# Fitting a nanobody to a SPOR domain

This site posed a mixed chemical problem: aromatic rings to cover, charged side chains to accommodate, and strand backbone to pair with. The target was a SPOR domain-containing protein from Sphingomonadales, and the binder a 126-residue nanobody. Nothing was measured in a laboratory; all structures and outcomes were computed.

Target sequence: MDITKIEVPRERNEPVSPPPTLAHPARHWVQVATGKDISALAFDWRRIARKADKLLDGKGPFTTPWVEANRLLAGPYDTASAARLVVNQLKENGIDSFTFTSDAGQEIAPLD

Starting nanobody: QVQLVESGGGLVQAGGSLRLSCAASGRTISTYNVGWFRQAQGKEREFVATISPTGSFIYYTNSVKGRFTISRDDATNTVYLQMNSLKPEDTAIYYCAATDEQDVDRLFKPEYYQYWGQGTQVTVSS

Predicted starting complex, target first:
Amino acid sequence: MDITKIEVPRERNEPVSPPPTLAHPARHWVQVATGKDISALAFDWRRIARKADKLLDGKGPFTTPWVEANRLLAGPYDTASAARLVVNQLKENGIDSFTFTSDAGQEIAPLD
Amino acid sequence: QVQLVESGGGLVQAGGSLRLSCAASGRTISTYNVGWFRQAQGKEREFVATISPTGSFIYYTNSVKGRFTISRDDATNTVYLQMNSLKPEDTAIYYCAATDEQDVDRLFKPEYYQYWGQGTQVTVSS
Repeated sequence: MDITKIEVPRERNEPVSPPPTLAHPARHWVQVATGKDISALAFDWRRIARKADKLLDGKGPFTTPWVEANRLLAGPYDTASAARLVVNQLKENGIDSFTFTSDAGQEIAPLD
Repeated sequence: QVQLVESGGGLVQAGGSLRLSCAASGRTISTYNVGWFRQAQGKEREFVATISPTGSFIYYTNSVKGRFTISRDDATNTVYLQMNSLKPEDTAIYYCAATDEQDVDRLFKPEYYQYWGQGTQVTVSS
């Protein structure tokens, strides 16, 4: 059976299965901490968000696995430039952070 | 302009320790991410360690975790690499470098560092 004649590369918006309401076309984040213990990251978020003087309000926390640990993320942001602006603003508050751009399909979970 | 000068390299027996210093001049590096890289003869320059401006983000390549410690002292405009339990495979020229790069994945790649020292040789005899 030759089905290659009907296979056209095209953009599909068909959902895979679950309704991934947290998926975004632009997936830019600000990484504010790293850690193995999810409960410790929840504490870290509250401390960092308080120091951030509302800069992170409504922006997290989120986590994603990273090697043997987890990234603690704020976001998502619409553009890499928006994430870089937040990094600069956090720096003025004495908070080290970095931009991070997730791959398509990379799991990024709200931290409860 | 930022100028970086490494010191503290030398010859040491396996199992020994060395402390590398990276003294900055011209401008403060207090707002820069600082990394250590190394290059063994015949090999590409590779990432060793990085430290963020406040020290809240520190990352090591796997082969040095638990043996090397990066630190910074902004009052003296200096970054250190304490190297313990040295092995012959740690033999290399060690470079410090500084960057204002904000993408976390670029901090591990030498092409994204703007300022470099001349390097200091570390030789670990078996």

Numbering is sequential along each chain, not an antibody scheme. Each round made one substitution in the working design, the best so far, and was compared with it.

## Round 1: D103P

Adding D103P was predicted to make binding far weaker. Asp103 in CDR3 had only grazed the target's Thr99, and the variant could not be docked reliably. Both neighbors made backbone hydrogen bonds with Thr99, so proline's rigid ring may have distorted that pairing.

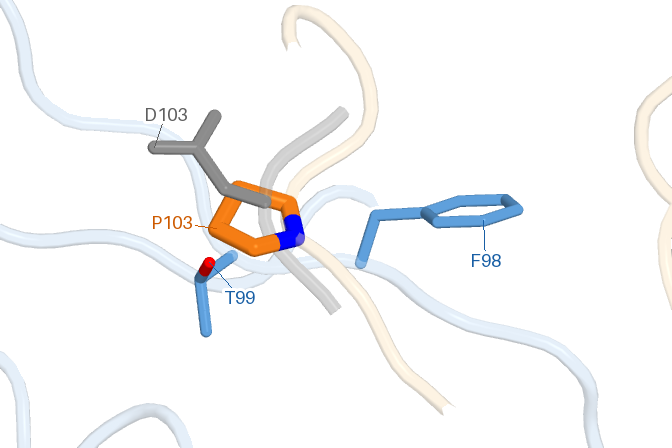
D103P overlaid on the earlier pose near target Phe98 and Thr99, with the old side chain gray, the new one orange and target residues blue. The close-ups each come from a single predicted structure, whose polar contacts are dashed; some don't hold up in repeat predictions, and the text doesn't count them.

## Round 2: P53R

The thing to know about P53R is that it weakened the modelled interaction. Pro53 in CDR2 had rested against the target's Asp96. Arginine formed a salt bridge there but also pressed against the target's Lys91, and repulsion between positive charges probably outweighed the new bridge.

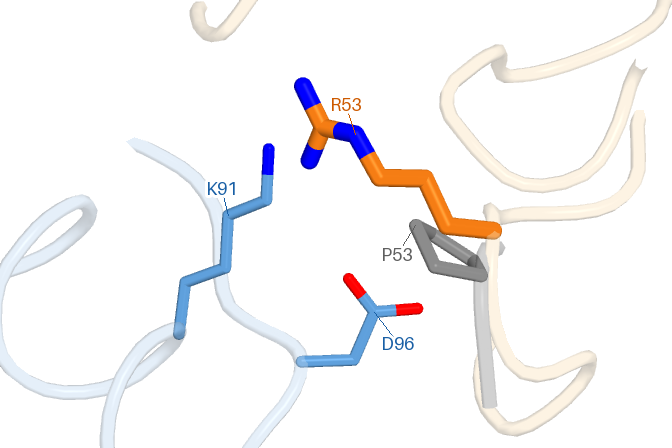
P53R beside target Lys91 and Asp96.

## Round 3: S52E

The predicted binding outcome for S52E was a large loss. Ser52 in CDR2 had hydrogen-bonded to the target's Asp96 and nestled against it and Phe98. Glutamate yielded no trustworthy pose; it is longer and would bring negative charge toward an aspartate.

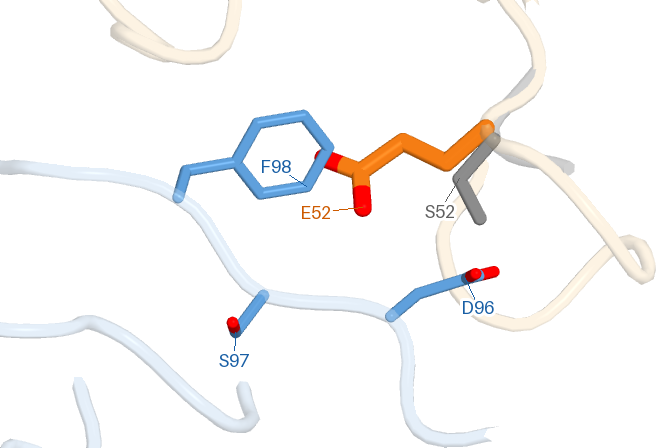
S52E overlaid on the earlier pose near target Asp96, Ser97 and Phe98.

## Round 4: P53L

It seemed that P53L left predicted affinity about where it was. Leucine traded proline's packing on the target's Asp96 for a backbone hydrogen bond, and leaned on target Lys91. Since a neutral residue was tolerated there, arginine's charge looked the likelier problem.

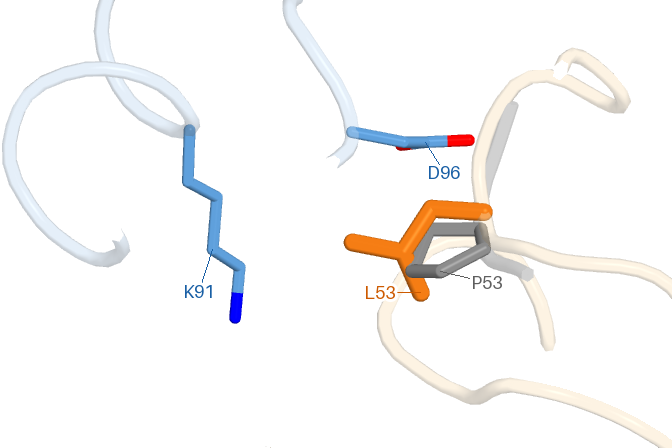
P53L beside target Lys91 and Asp96.

## Round 5: Q102V

With Q102V in place, the binder was expected to bind about equally well. The pose shifted, and this CDR3 residue lost its hydrogen bond to the target's Asn88 while adding packing on Arg84. Contact with target Val87 and the backbone bonds to Thr99 survived, suggesting that the glutamine amide was dispensable.

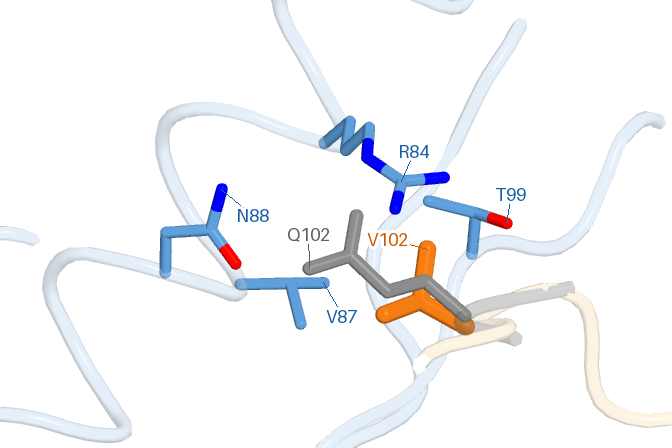
Q102V among target Arg84, Val87, Asn88 and Thr99.

## Round 6: N33W

Adding N33W made predicted binding weaker. Like asparagine, tryptophan at this CDR1 position lay against the target's Phe98. Binder Phe57 gained contacts, but binder Asp105 lost its salt bridge to target Arg71. The bulky indole may have disturbed the surrounding fit.

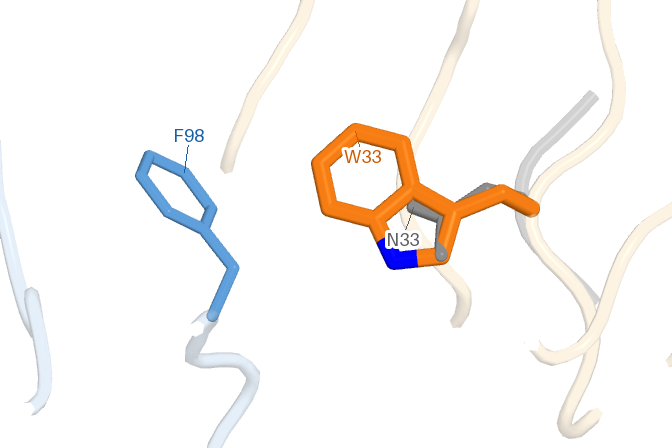
N33W against target Phe98.

## Round 7: Q102Y

The point about Q102Y is that it left the computed interaction essentially alone. Tyrosine gave up the target's Val87 and Asn88, hydrogen-bonded to Arg84, and packed on Arg84 and Thr99. Again the backbone bonds to Thr99 persisted under a very different side chain.

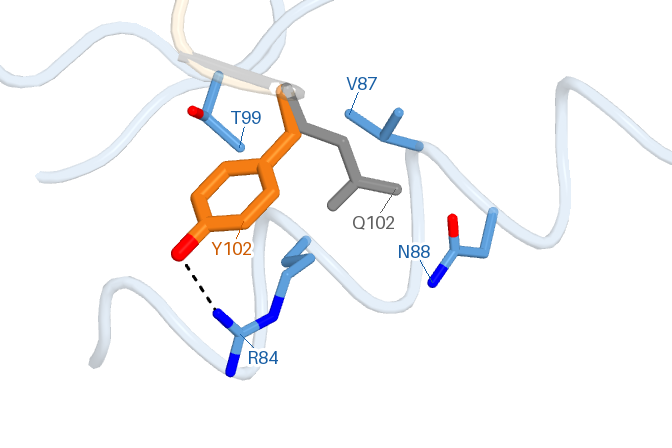
Q102Y among target Arg84, Val87, Asn88 and Thr99.

## Round 8: F57M

For F57M, the predicted binding outcome was a gain. Phe57 in CDR2 had packed only on the target's Phe98; methionine also reached Val32, Ala33, Asp96 and Ser97. The pose shifted, bringing binder Tyr59 into a hydrogen bond with target Thr34, and binder Val104 against target Gln31. A flexible, unbranched chain probably followed this surface better than a rigid ring. F57M entered the working design.

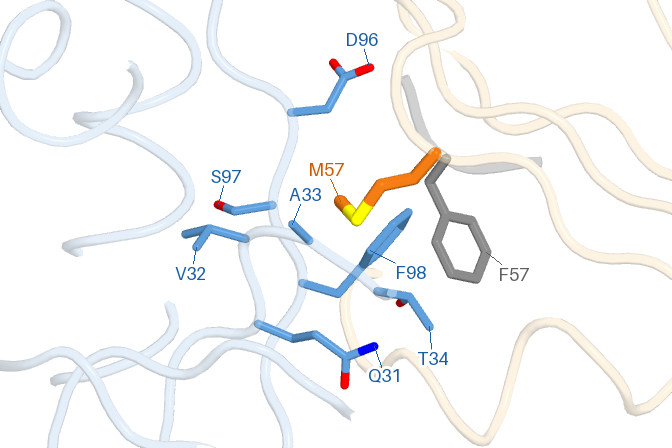
F57M among target Gln31 to Thr34 and Asp96 to Phe98.

## Round 9: S52Y

It appeared that S52Y left predicted affinity far lower. Serine's hydrogen bond to the target's Asp96 gave way to a complex that could not be modelled with confidence. Tyrosine also carries a hydroxyl, but on a large ring that presumably did not fit.

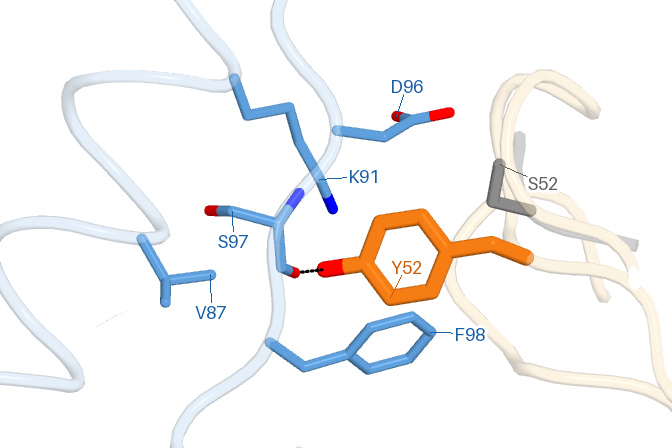
S52Y overlaid on the earlier pose near target Val87, Lys91 and Asp96 to Phe98.

## Round 10: V104I

With V104I in place, the model suggested better binding. Like valine, isoleucine in CDR3 packed on the target's Trp66, Phe98 and Phe100 and paired with the Thr99 backbone. Contact with target Gln31 passed to binder Met57, which let go of Ser97. The extra carbon may have filled the aromatic patch more snugly, though the contacts alone did not explain the gain. V104I joined F57M in the working design.

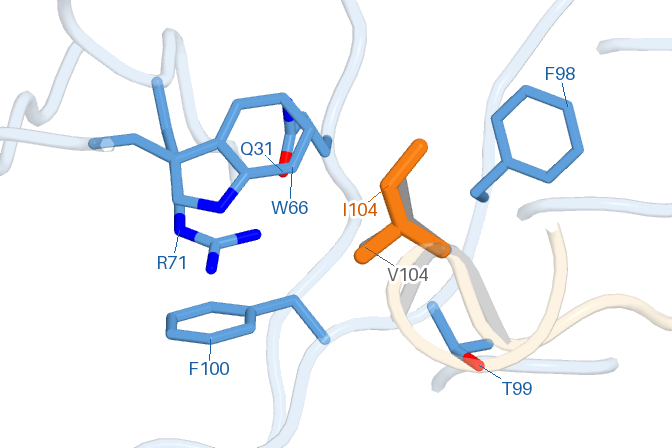
V104I among target Gln31, Trp66, Arg71 and Phe98 to Phe100.

## Round 11: Y59G

Adding Y59G was expected to make binding much weaker. Tyr59 in CDR2 had hydrogen-bonded to the target's Thr34 and packed on Thr34 and Trp66. Glycine merely brushed target Ile6, and the pose moved. The ring and hydroxyl had likely helped seat the binder, and glycine may also have loosened the backbone.

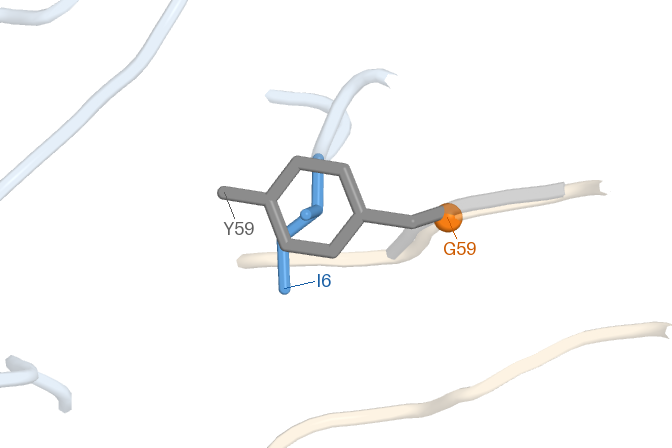
Y59G near target Ile6, with the old binder overlaid on the new pose.

## Round 12: D103E

What mattered about D103E was that the predicted interaction hardly changed. Glutamate skimmed the target's Thr99, as aspartate had, and also Phe100. This side chain apparently did little at the interface, consistent with proline's penalty arising in the backbone.

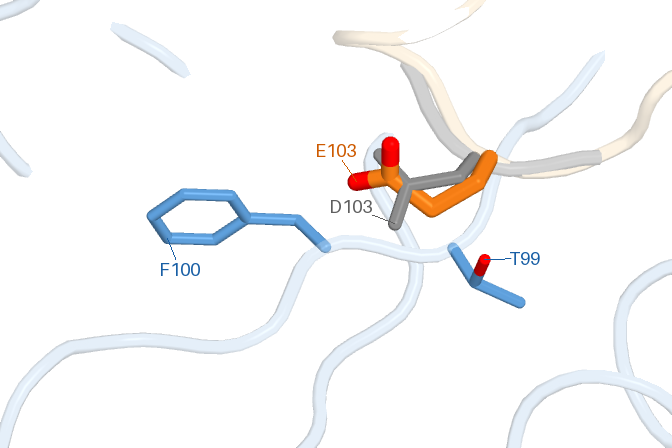
D103E beside target Thr99 and Phe100.

## Round 13: Q102I

Against the working design, the computed outcome for Q102I was a wash. Isoleucine lost the hydrogen bond to the target's Asn88, kept packing on Arg84 and Val87, and added packing on Thr99. The backbone bonds to Thr99 held, as in every variant here, and were probably this position's main contribution.

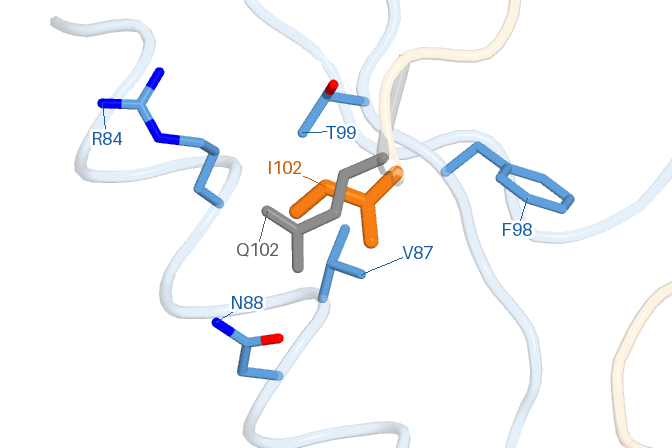
Q102I among target Arg84, Val87, Asn88, Phe98 and Thr99.

## Round 14: S52H

S52H seemed to leave modelled affinity much lower. Histidine still touched the target's Asp96 and Phe98 but lacked serine's hydrogen bond. Binder Pro53 also lost its packing on Asp96, and binder Thr54 its backbone bond, as though the ring had pushed the loop away.

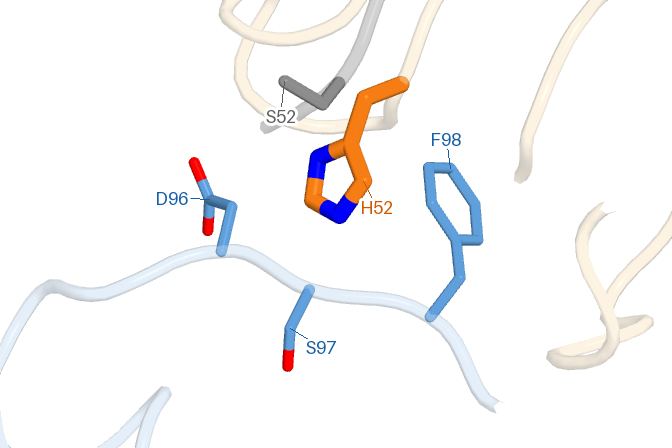
S52H beside target Asp96, Ser97 and Phe98.

## Round 15: S52I

With S52I in place, the binder was predicted to bind far worse. Isoleucine packed on the target's Asp96 and Phe98 without hydrogen bonding, the pose shifted, and binder Pro53 and Thr54 lost the same contacts as with histidine. Acidic, aromatic and aliphatic replacements had all fared badly, and all were larger than serine, pointing to a tight space needing a small donor.

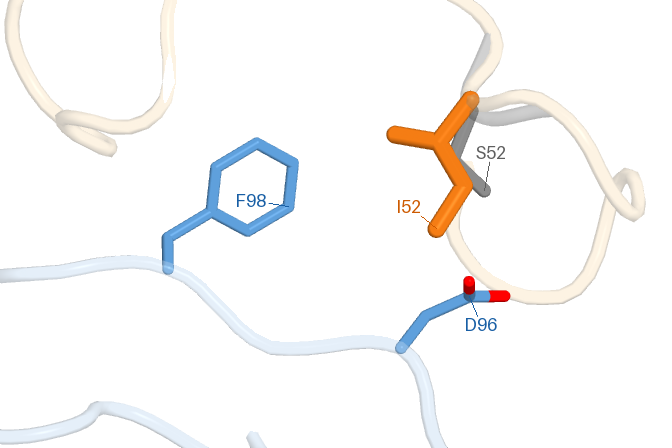
S52I beside target Asp96 and Phe98, with the old binder overlaid on the new pose.

## Round 16: T54G

Adding T54G made little difference to predicted binding. This CDR2 position lost its side-chain hydrogen bond and packing with the target's Asp96 but kept its backbone bond. Binder Pro53 also lost its packing there, while binder Gly55 and Ser56 formed new backbone bonds to Asp96, which may have compensated.

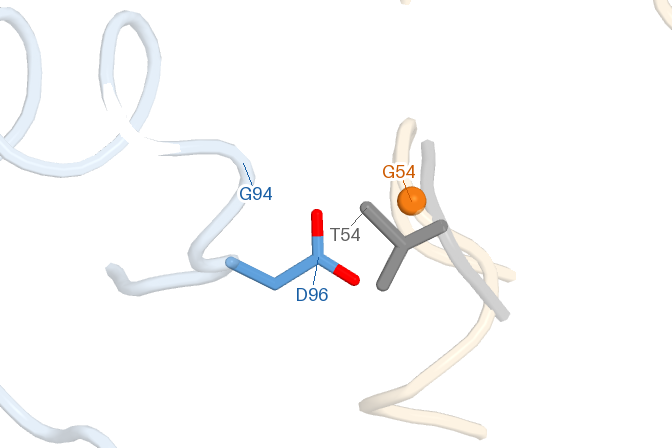
T54G beside target Gly94 and Asp96.

## Round 17: N33S

The lesson of N33S was that it left the modelled interaction about the same. Asparagine had packed on the target's Phe98, whereas serine scarcely reached it. That contact apparently mattered little, and the position tolerated shrinking better than tryptophan's bulk.

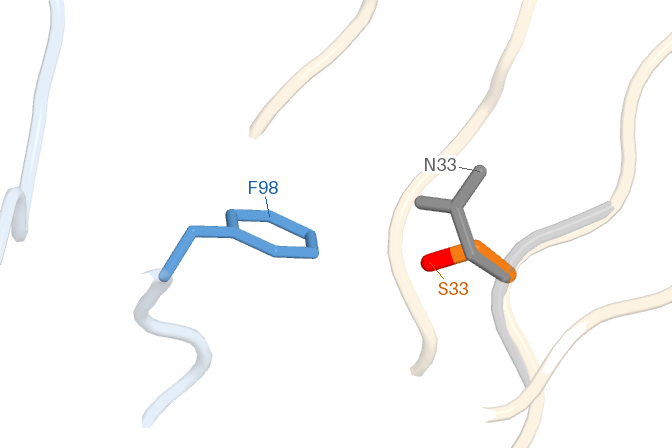
N33S near target Phe98, with the old binder overlaid on the new pose.

## What this target wants

The best design overall was F57M/V104I, which had a confidently modelled interface and was predicted to bind far better than the starting nanobody.

Final sequence: QVQLVESGGGLVQAGGSLRLSCAASGRTISTYNVGWFRQAQGKEREFVATISPTGSMIYYTNSVKGRFTISRDDATNTVYLQMNSLKPEDTAIYYCAATDEQDIDRLFKPEYYQYWGQGTQVTVSS

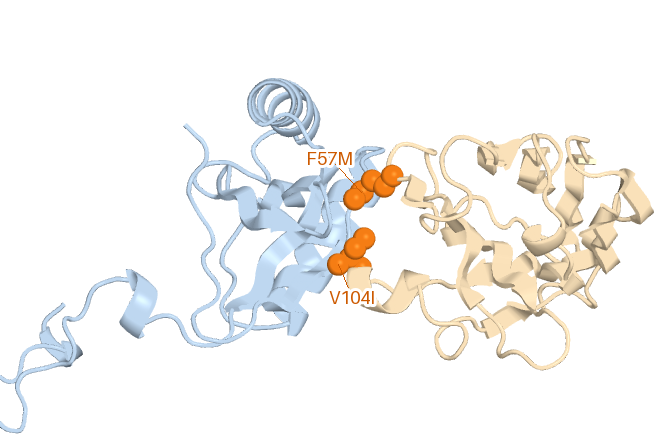
The final complex, with the target pale blue, the binder pale orange and the side chains at F57M/V104I as orange spheres.

Around the target's Asp96, the predictions favored a close-fitting CDR2 loop of hydrogen-bond donors, above all the small Ser52. Along target Gln31 to Ala33 and Phe98, they favored flexible, hydrophobic Met57, with Tyr59 beside it covering target Thr34 and Trp66.

In CDR3, they favored aliphatic Ile104 against the target's Trp66, Phe98 and Phe100, and intact backbone pairing from positions 102 and 104 to target Thr99. Binder Asp105 formed a salt bridge with target Arg71, and binder Leu107 and Phe108 added packing, but none was tested directly.

Binder position 102 accepted varied side chains, and P53L, T54G, D103E and N33S were tolerated without predicted gain. The predictions argued against larger residues at binder position 52, positive charge at 53 near target Lys91, tryptophan's bulk at 33, removing the side chain at 59, and proline at 103.